The binder covers a largely helical patch of the aminoacrylate peracid reductase RutC, where nonpolar side chains lie among polar and charged ones.

Target sequence: MSTTPTADDNGITRYGVAGGTGQGGSHMPFARAVAADGWLHVSGQVPMENGEVVEGGIVTQSHKAIQQVLAILKEAGYGPEHVVRCGVWLDDARDFASFNKVFKEYFGENPPARACVQSSLVVDAKVEVDCIAYKRPHAAPANAG

Starting antibody Fv: VH: EVQLVQSGAEVKKPGASVKVSCKASGYTFTDYDIYWVRQAPGQGLEWIGEIDPENGETNFNEKFKSRATLTVDTSTSTAYLELSSLRSEDTAVYYCARLPRLKYWGQGTLVTVSS VL: DIQMTQSPSSLSASVGDRVTITCKASQNVNNVLAWFQQKPGKAPKGLIYSTFLLQSGVPSRFSGSGSGTDFTLTISSLQPEDFATYYCQQRGEYSSTFGQGTKVEIK

Structure prediction before any mutation:
């Protein structure tokens, strides 16, 4: 109830804002997600639990990262069918096929646009995933005439 | 509109084999894996294995790996489970379902193994 | 092998009741955890996939939660059509395992 964010004066809603509303006073310089005009931008998710990267290989970590993205979508009223774009960072390019198998479980019916690149991550994780989602907002008339 | 329709009930003797079919319609057959489970009378669900219809790759429950064969015929959009060396404990309803979300299930095929 | 244990094995409830069914894994489940409904003589019906995601067409009174080893299916207001047996399922790289089932009966 009190944790449900509302739009600011610019029509922007922020979920899980670090150093403000959201996660228990954490002072990170980004939100978990930001919404405007039917668009939702979800911050990159690394496969973490209780402040630590989860143990396991690319399959375990891909499930965790994607599920973290989807949990944020659900909080904001979105689902996997609303995702239009994903960004994917793999620590090891050889994990591409295994990652794709996991990704297909969540997005195979409604595949988003995707960039997938090899890159070291800022934590010791095998994968990071972000997304952009869209739901058509209800149009409101400019006046009630 | 997505449908999985299975072959009819079978009665088999111990030591025989059975082949259950699962015909898919309403979607592109090669886009989704087919998942197989069984349910013995009064019991829960037990995973048998799954097959990717695009390339024929399979993954099996170790319990069945030596006796189960999964195949597909893409020209008829049909998946098959063959279970050999049947025993009375293989008596069950056998189901196919579509991965990844297992939203769509076949109606089940009762296989009875009795001497 | 990952074993999935449901609690309770059966329960009696009235229309309108809040029902909670739990599923405990023998080790951390790091893959998809799903919930299914099955009525006698029928195939299972998917309700929840990936712990908390509702299958399309499933009423919003069904919800899932949990992580690690402990998972919960909740029916917020039981309806006559909800009397059935419910199964949890984990799917991992090497195995797919179901719980033993929870029968929800009319009181």
């Amino acid at each position: 109830m009190s944790t449900t964010p509302t739009a600011d004066d610019n029509g922007i809603t922020r979920y899980g804002v670090a150093g403000g509303t959201g996660q228990g006073g954490s002072h990170m310089p980004f939100a978990r997600a930001v919404a405007a005009d039917g668009w939702l931008h979800v911050s990159g998710q690394v496969p973490m639990e209780n402040g630590e990267v989860v143990e396991g290989g690319i399959v375990t970590q891909s499930h965790k990262a994607i599920q973290q993205v989807l949990a944020i979508l659900k909080e904001a009223g979105y689902g996997p069918e609303h995702v239009v774009r994903c960004g994917v960072w793999l620590d090891d390019a050889r994990d591409f096929a295994s990652f794709n198998k996991v990704f297909k479980e969540y997005f195979g019916e409604n595949p988003p646009a995707r960039a997938c690149v090899q890159s070291s991550l800022v934590v010791d994780a095998k994968v990071e995933v972000d997304c952009i989602a869209y739901k058509r907002p209800h149009a409101a008339p400019a006046n009630a005439g | 509109e997505v449908q999985l329709v299975q072959s009819g009930a079978e009665v088999k003797k111990p030591g025989a084999s059975v082949k259950v079919s699962c015909k898919a319609s309403g979607y592109t057959f090669t886009d989704y894996d087919i998942y197989w489970v069984r349910q013995a009378p009064g019991q829960g669900l037990e995973w048998i294995g799954e097959i990717d219809p695009e390339n024929g790759e399979t993954n099996f429950n170790e319990k069945f790996k030596s006796r189960a064969t999964l195949t597909v015929d893409t020209s008829t959009s049909t998946a098959y489970l063959e279970l050999s060396s049947l025993r009375s404990e293989d008596t069950a309803v056998y189901y196919c379902a579509r991965l990844p979300r297992l939203k769509y299930w076949g109606q089940g095929t009762l296989v009875t193994v009795s001497s | 092998d990952i074993q999935m244990t449901q609690s309770p094995s059966s329960l009696s409830a009235s229309v309108g009741d809040r029902v909670t069914i739990t599923c405990k894994a023998s080790q951390n489940v790091n893959n998809v955890l799903a919930w299914f409904q099955q009525k006698p003589g029928k195939a299972p019906k998917g309700l929840i996939y990936s712990t908390f995601l509702l299958q399309s067409g499933v009423p919003s009174r069904f919800s899932g939660s949990g992580s690690g080893t402990d998972f919960t299916l909740t029916i917020s207001s039981l309806q006559p059509e909800d009397f059935a047996t419910y199964y949890c399922q984990q799917r991992g790289e090497y195995s797919s395992t179901f719980g033993q089932g929870t029968k929800v009966e009319i009181k």

Every structure and effect described here is computed, and none has been checked by experiment. Heavy- and light-chain residues carry the prefixes H: and L:, and target residues carry none. Numbering is sequential along each chain and follows no antibody scheme. Each mutant is built on and compared with the parent, the best design at that point.

## Mutant 1: L:N30E

L:Asn30, in CDR-L1, rests against Thr60 and hydrogen-bonds to it. As a variant of the parent, L:N30E is predicted to be a far weaker binder. No reliable binding pose emerges. The added negative charge may be unwelcome near Glu49.

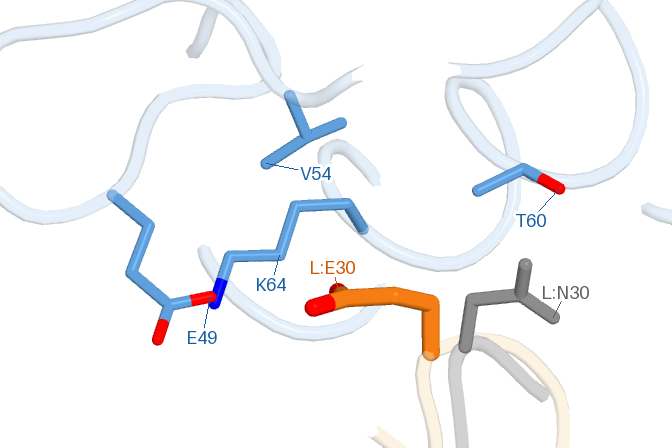
L:N30E near Glu49, Thr60 and Lys64, with the old side chain gray, the new one orange and target residues blue. Throughout, dashed lines are the polar contacts of just the one model drawn; the text goes by what most predictions agree on, which may be fewer bonds.

## Mutant 2: L:S50Y

L:Ser50, in CDR-L2, lies against Tyr106. The predicted effect of L:S50Y is to weaken binding greatly, leaving the placement of the Fv uncertain. An aromatic ring probably needs more room than this site offers.

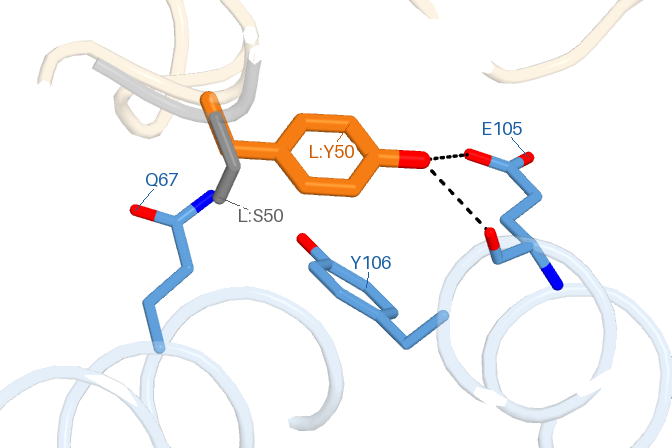
L:S50Y with Gln67, Glu105 and Tyr106.

## Mutant 3: L:V32T

L:Val32, in CDR-L1, packs against His63. Modelled binding is evaluated for L:V32T, which hurts it severely and yields no dependable pose. Threonine keeps the shape of valine but trades a methyl for a hydroxyl, which suggests that this contact needs to be nonpolar.

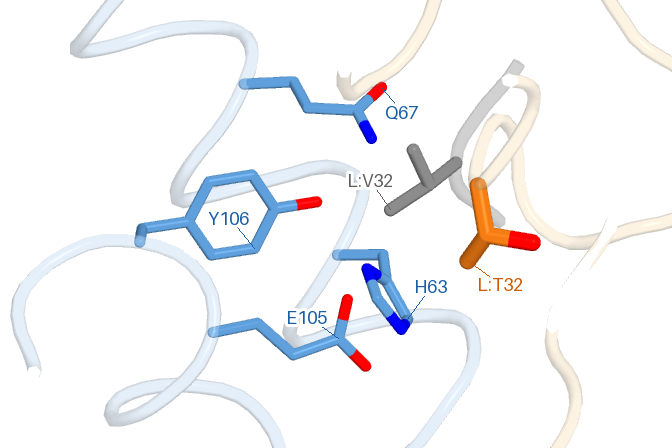
L:V32T with His63, Gln67, Glu105 and Tyr106.

## Mutant 4: L:N30S+L:R91H

L:Asn30 hydrogen-bonds to Thr60, while L:Arg91, in CDR-L3, forms a salt bridge with Glu105. Relative to the parent, L:N30S+L:R91H is expected to be a much weaker binder, and its orientation is unresolved. Serine shortens one side chain and histidine largely removes the charge of the other, but this mutant alone cannot separate their effects.

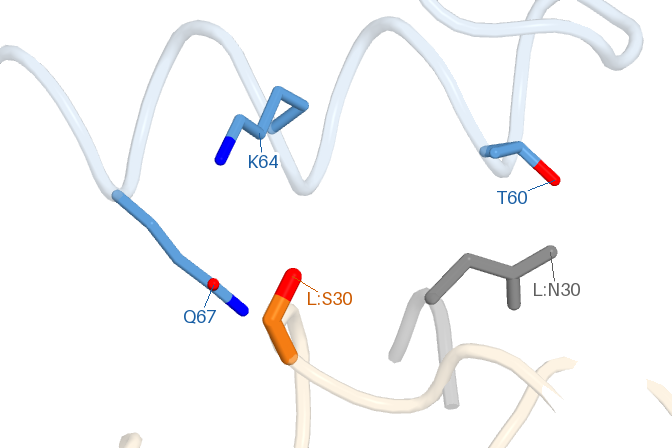
L:N30S laid onto the parent's pose, with Thr60, Lys64 and Gln67.

## Mutant 5: L:N30S+L:R91D

The same contacts, with Thr60 and Glu105, are at stake when serine is paired with aspartate. What L:N30S+L:R91D does to computed binding is weaken it sharply. No convincing complex forms. Aspartate could repel Glu105, although the serine shared with mutant 4 is also a suspect.

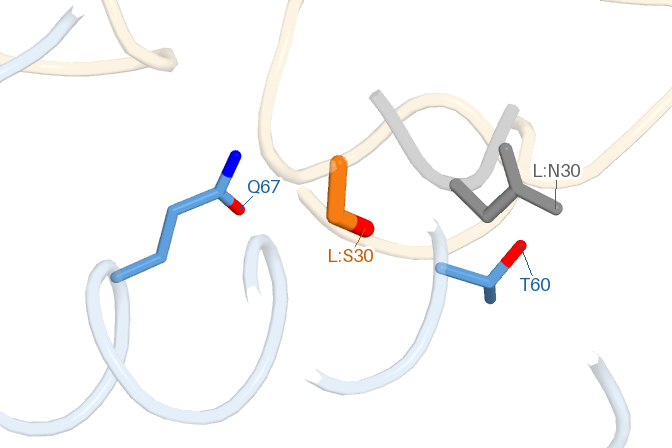
L:N30S laid onto the parent's pose, with Thr60 and Gln67.

## Mutant 6: H:P100H+L:S50L

H:Pro100, in CDR-H3, sits against Glu105, and L:Ser50 against neighboring Tyr106. When evaluated, H:P100H+L:S50L hurts predicted binding badly and gives no trustworthy pose. Leucine may crowd Tyr106, or the loss of proline may loosen CDR-H3.

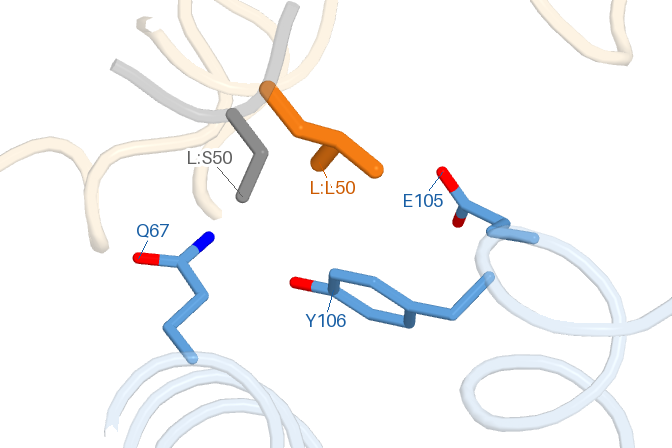
L:S50L with Gln67, Glu105 and Tyr106.

## Mutant 7: L:V32S+L:R91K

L:Val32 contacts His63, and L:Arg91 pairs with Glu105. As a variant of the parent, L:V32S+L:R91K is modelled as a far weaker binder, with no well-defined pose. Lysine retains the positive charge, so the polar residue at L:32 is the likelier cause, in line with mutant 3.

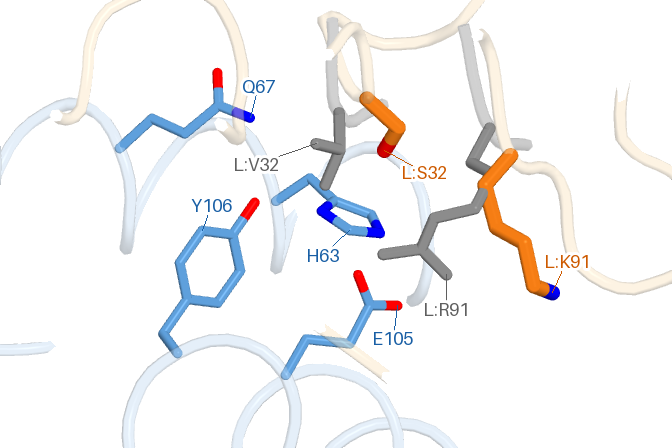
L:V32S+L:R91K with His63, Gln67, Glu105 and Tyr106.

## Mutant 8: L:Y49Q+L:L53R

Framework residue L:Tyr49 only grazes Pro80, whereas L:Leu53, in CDR-L2, packs against Leu70. The expected effect of L:Y49Q+L:L53R is to weaken binding substantially. The Fv finds no clear placement. Both mutations replace hydrophobic surface with polar groups, and either could be responsible.

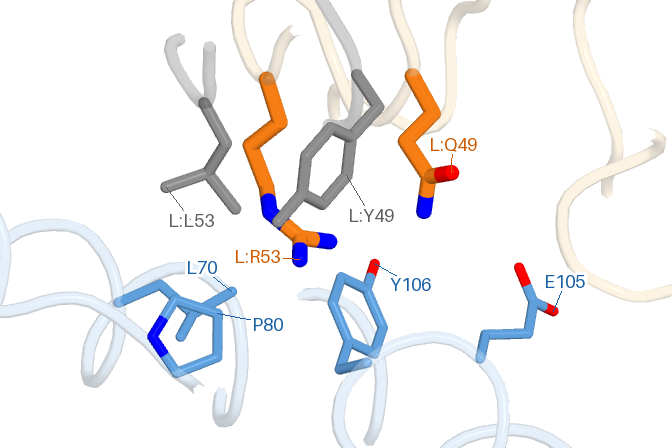
L:Y49Q+L:L53R with Leu70, Pro80, Glu105 and Tyr106.

## Mutant 9: L:S50R

Here arginine replaces the serine lying against Tyr106. Computed binding is assessed for L:S50R, which hurts it greatly and leaves no credible pose. Aromatic, aliphatic and charged replacements have all fared poorly at L:50, the leucine as part of a pair, pointing to size as the shared problem. The starting design remains the parent.

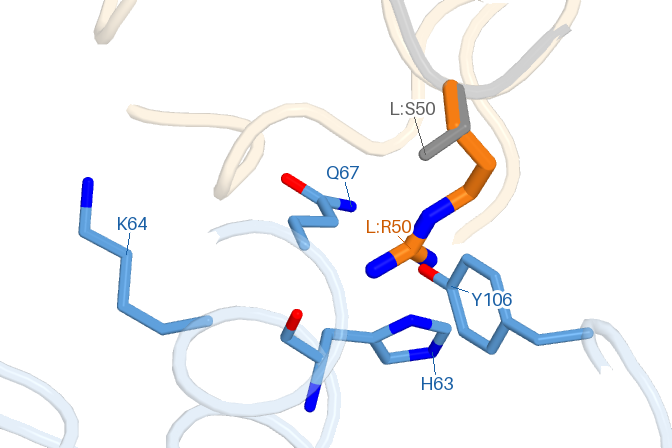
L:S50R laid onto the parent's pose, with His63, Lys64, Gln67 and Tyr106.

## Mutant 10: H:D31K

H:Asp31, in CDR-H1, makes only glancing contact with Lys104. Compared with the parent, H:D31K is predicted to be about as effective a binder. The lysine brushes Lys104 and Gly108, while elsewhere the L:Asn30 backbone and L:Phe52 gain contact with Gln67. The side chain seems too peripheral for its charge to matter, and the mutation is not kept.

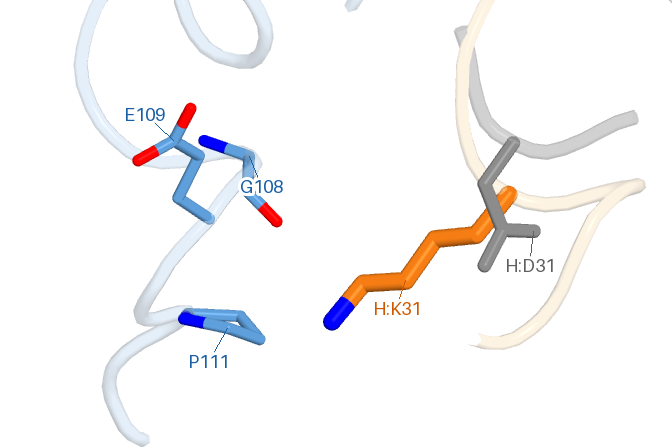
H:D31K with Gly108, Glu109 and Pro111.

## Mutant 11: L:Q55N+L:R91H

L:Gln55, in CDR-L2, has no persistent target contact, and L:Arg91 forms its salt bridge with Glu105. What L:Q55N+L:R91H does to predicted binding is strengthen it, and this mutant becomes the parent. Neither new residue contacts the target consistently, but L:Asn30 now packs against His63 and hydrogen-bonds through its backbone to Gln67.

The salt bridge therefore appears dispensable, and removing the long arginine may let CDR-L1 settle more closely. Because histidine is tolerated here, L:N30S becomes the likelier cause of the loss in mutant 4.

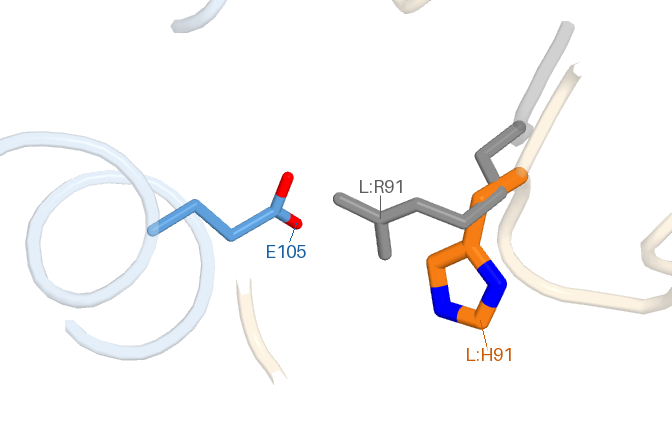
L:R91H with Glu105.

## Mutant 12: H:N55D

H:Asn55, in CDR-H2, has no lasting contact with the target. On evaluation, H:N55D neither helps nor hurts modelled binding appreciably. The aspartate also stays clear of the target, so its charge presumably finds no partner. The parent is retained.

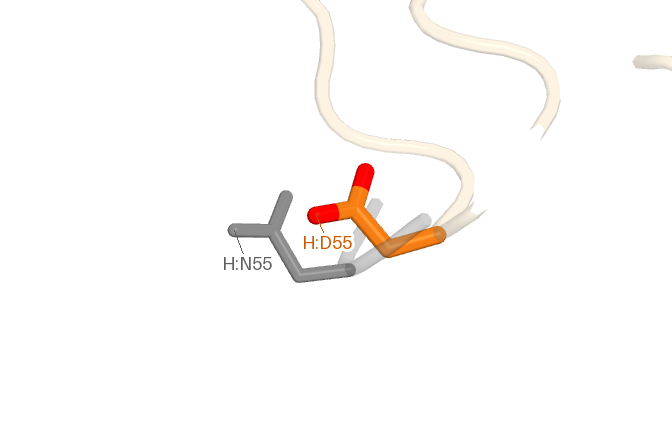
H:N55D, with no target residue close enough to be drawn.

## Mutant 13: H:E57L+L:N30H

H:Glu57, in CDR-H2, makes no regular target contact, while L:Asn30 touches Thr60 and His63 and bonds to Gln67 through its backbone. As a variant of the parent, H:E57L+L:N30H is predicted to be a stronger binder, and both mutations are carried forward.

H:Leu57 stays off the target, and L:His30 keeps the Thr60 and Gln67 contacts but not the one with His63. The pose shifts: H:Asp33 and H:Asp52 form salt bridges with Lys101, and H:Pro100 gains packing on Lys104. Meanwhile L:Phe52 loses its packing on Ala71 and its backbone hydrogen bond to Lys74, and L:Leu53 leaves Leu70. The new heavy-chain contacts plausibly outweigh these losses, though neither mutation can be credited alone.

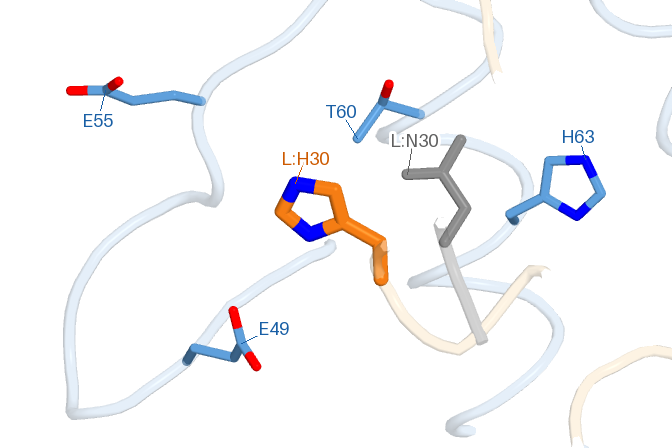
L:N30H with Glu49, Glu55, Thr60 and His63.

## Mutant 14: L:F52D

L:Phe52, in CDR-L2, originally packed against Leu70, Ala71 and Lys74 but has no stable contact in the shifted pose. The computed effect of L:F52D is to strengthen binding, making this the new parent. The aspartate forms a salt bridge with Lys74. The gain probably comes from exchanging an idle hydrophobic ring for a charge that complements the lysine.

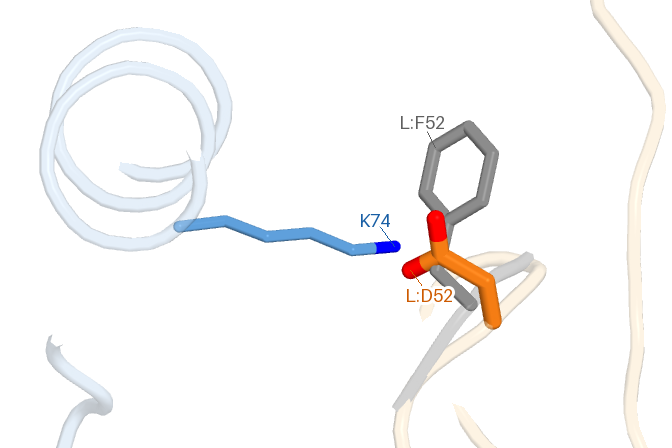
L:F52D with Lys74.

## Mutant 15: H:R101S+L:Y94D

H:Arg101, in CDR-H3, packs on Glu105, hydrogen-bonds to its backbone and forms a salt bridge with Glu109. L:Tyr94, in CDR-L3, has no consistent target contact. Predicted binding is evaluated for H:R101S+L:Y94D, which hurts it, and the pair is dropped. The serine only skims Glu105, and the aspartate engages nothing steadily. Loss of the arginine's interactions is the probable cause, although it is not tested separately.

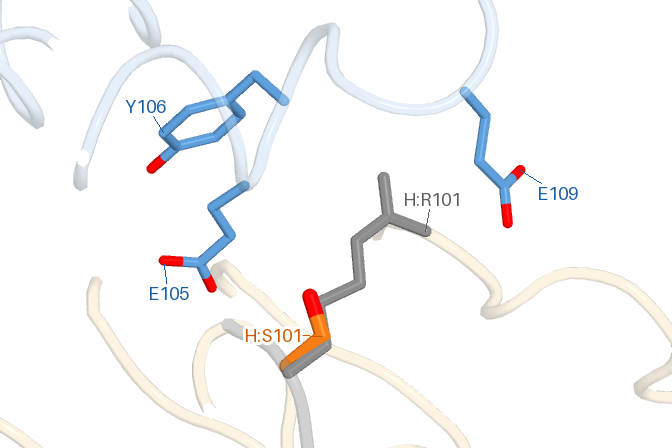
H:R101S with Glu105, Tyr106 and Glu109.

## Mutant 16: L:N55Q

L:Asn55 has no sustained target contact, and this mutation restores the original glutamine. Against the parent, L:N55Q is expected to be a roughly equivalent binder, so asparagine stays. Glutamine also remains off the target. This indifference suggests that L:R91H drove the gain in mutant 11, although the background has since changed.

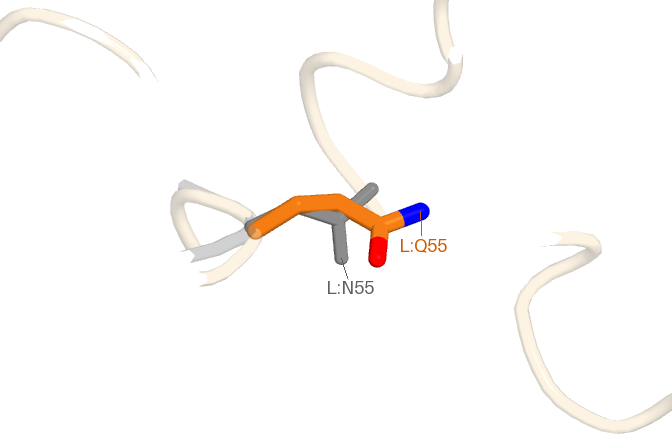
L:N55Q, with no target residue close enough to be drawn.

## Final design and target preferences

The best design is mutant 14, which carries H:E57L+L:N30H+L:F52D+L:Q55N+L:R91H. It is predicted to bind far better than the starting Fv, through a confidently modelled interface.

Final sequence: VH: EVQLVQSGAEVKKPGASVKVSCKASGYTFTDYDIYWVRQAPGQGLEWIGEIDPENGLTNFNEKFKSRATLTVDTSTSTAYLELSSLRSEDTAVYYCARLPRLKYWGQGTLVTVSS VL: DIQMTQSPSSLSASVGDRVTITCKASQNVHNVLAWFQQKPGKAPKGLIYSTDLLNSGVPSRFSGSGSGTDFTLTISSLQPEDFATYYCQQHGEYSSTFGQGTKVEIK

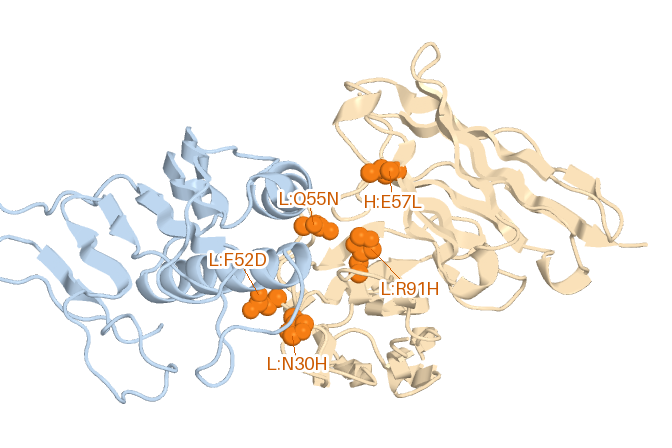
The final complex, with the target pale blue, the binder pale orange and side chains that differ from the start as orange spheres.

The predictions favor complementary charges around a closely fitted center. Acidic residues at H:33 and H:52 meet Lys101, and in the final pose an aspartate at L:52 meets Lys74. Basic H:Arg101 and H:Lys103 pair with Glu109, while H:Tyr32 and H:Pro100 cover Lys104. At the center, the models favor a small serine at L:50, hydrogen-bonded to Gln67 and Tyr106, with L:Tyr49 and L:Leu53 also packing on Tyr106 and nonpolar L:Val32 against His63. L:His30 touches Thr60 and, like L:Asn28, hydrogen-bonds to Glu49, while L:Glu93 bonds to the backbone of Gly57, Ile58 and Thr60.

The predictions disfavor bulk at L:50, polar residues at L:32 and glutamate at L:30. On the weaker evidence of paired mutations, they also disfavor serine at L:30 or H:101 and polar replacements of L:Tyr49 and L:Leu53 together. Histidine appears preferable to arginine at L:91 despite the lost salt bridge, and the changes tried at H:31, H:55 and L:55 make little predicted difference.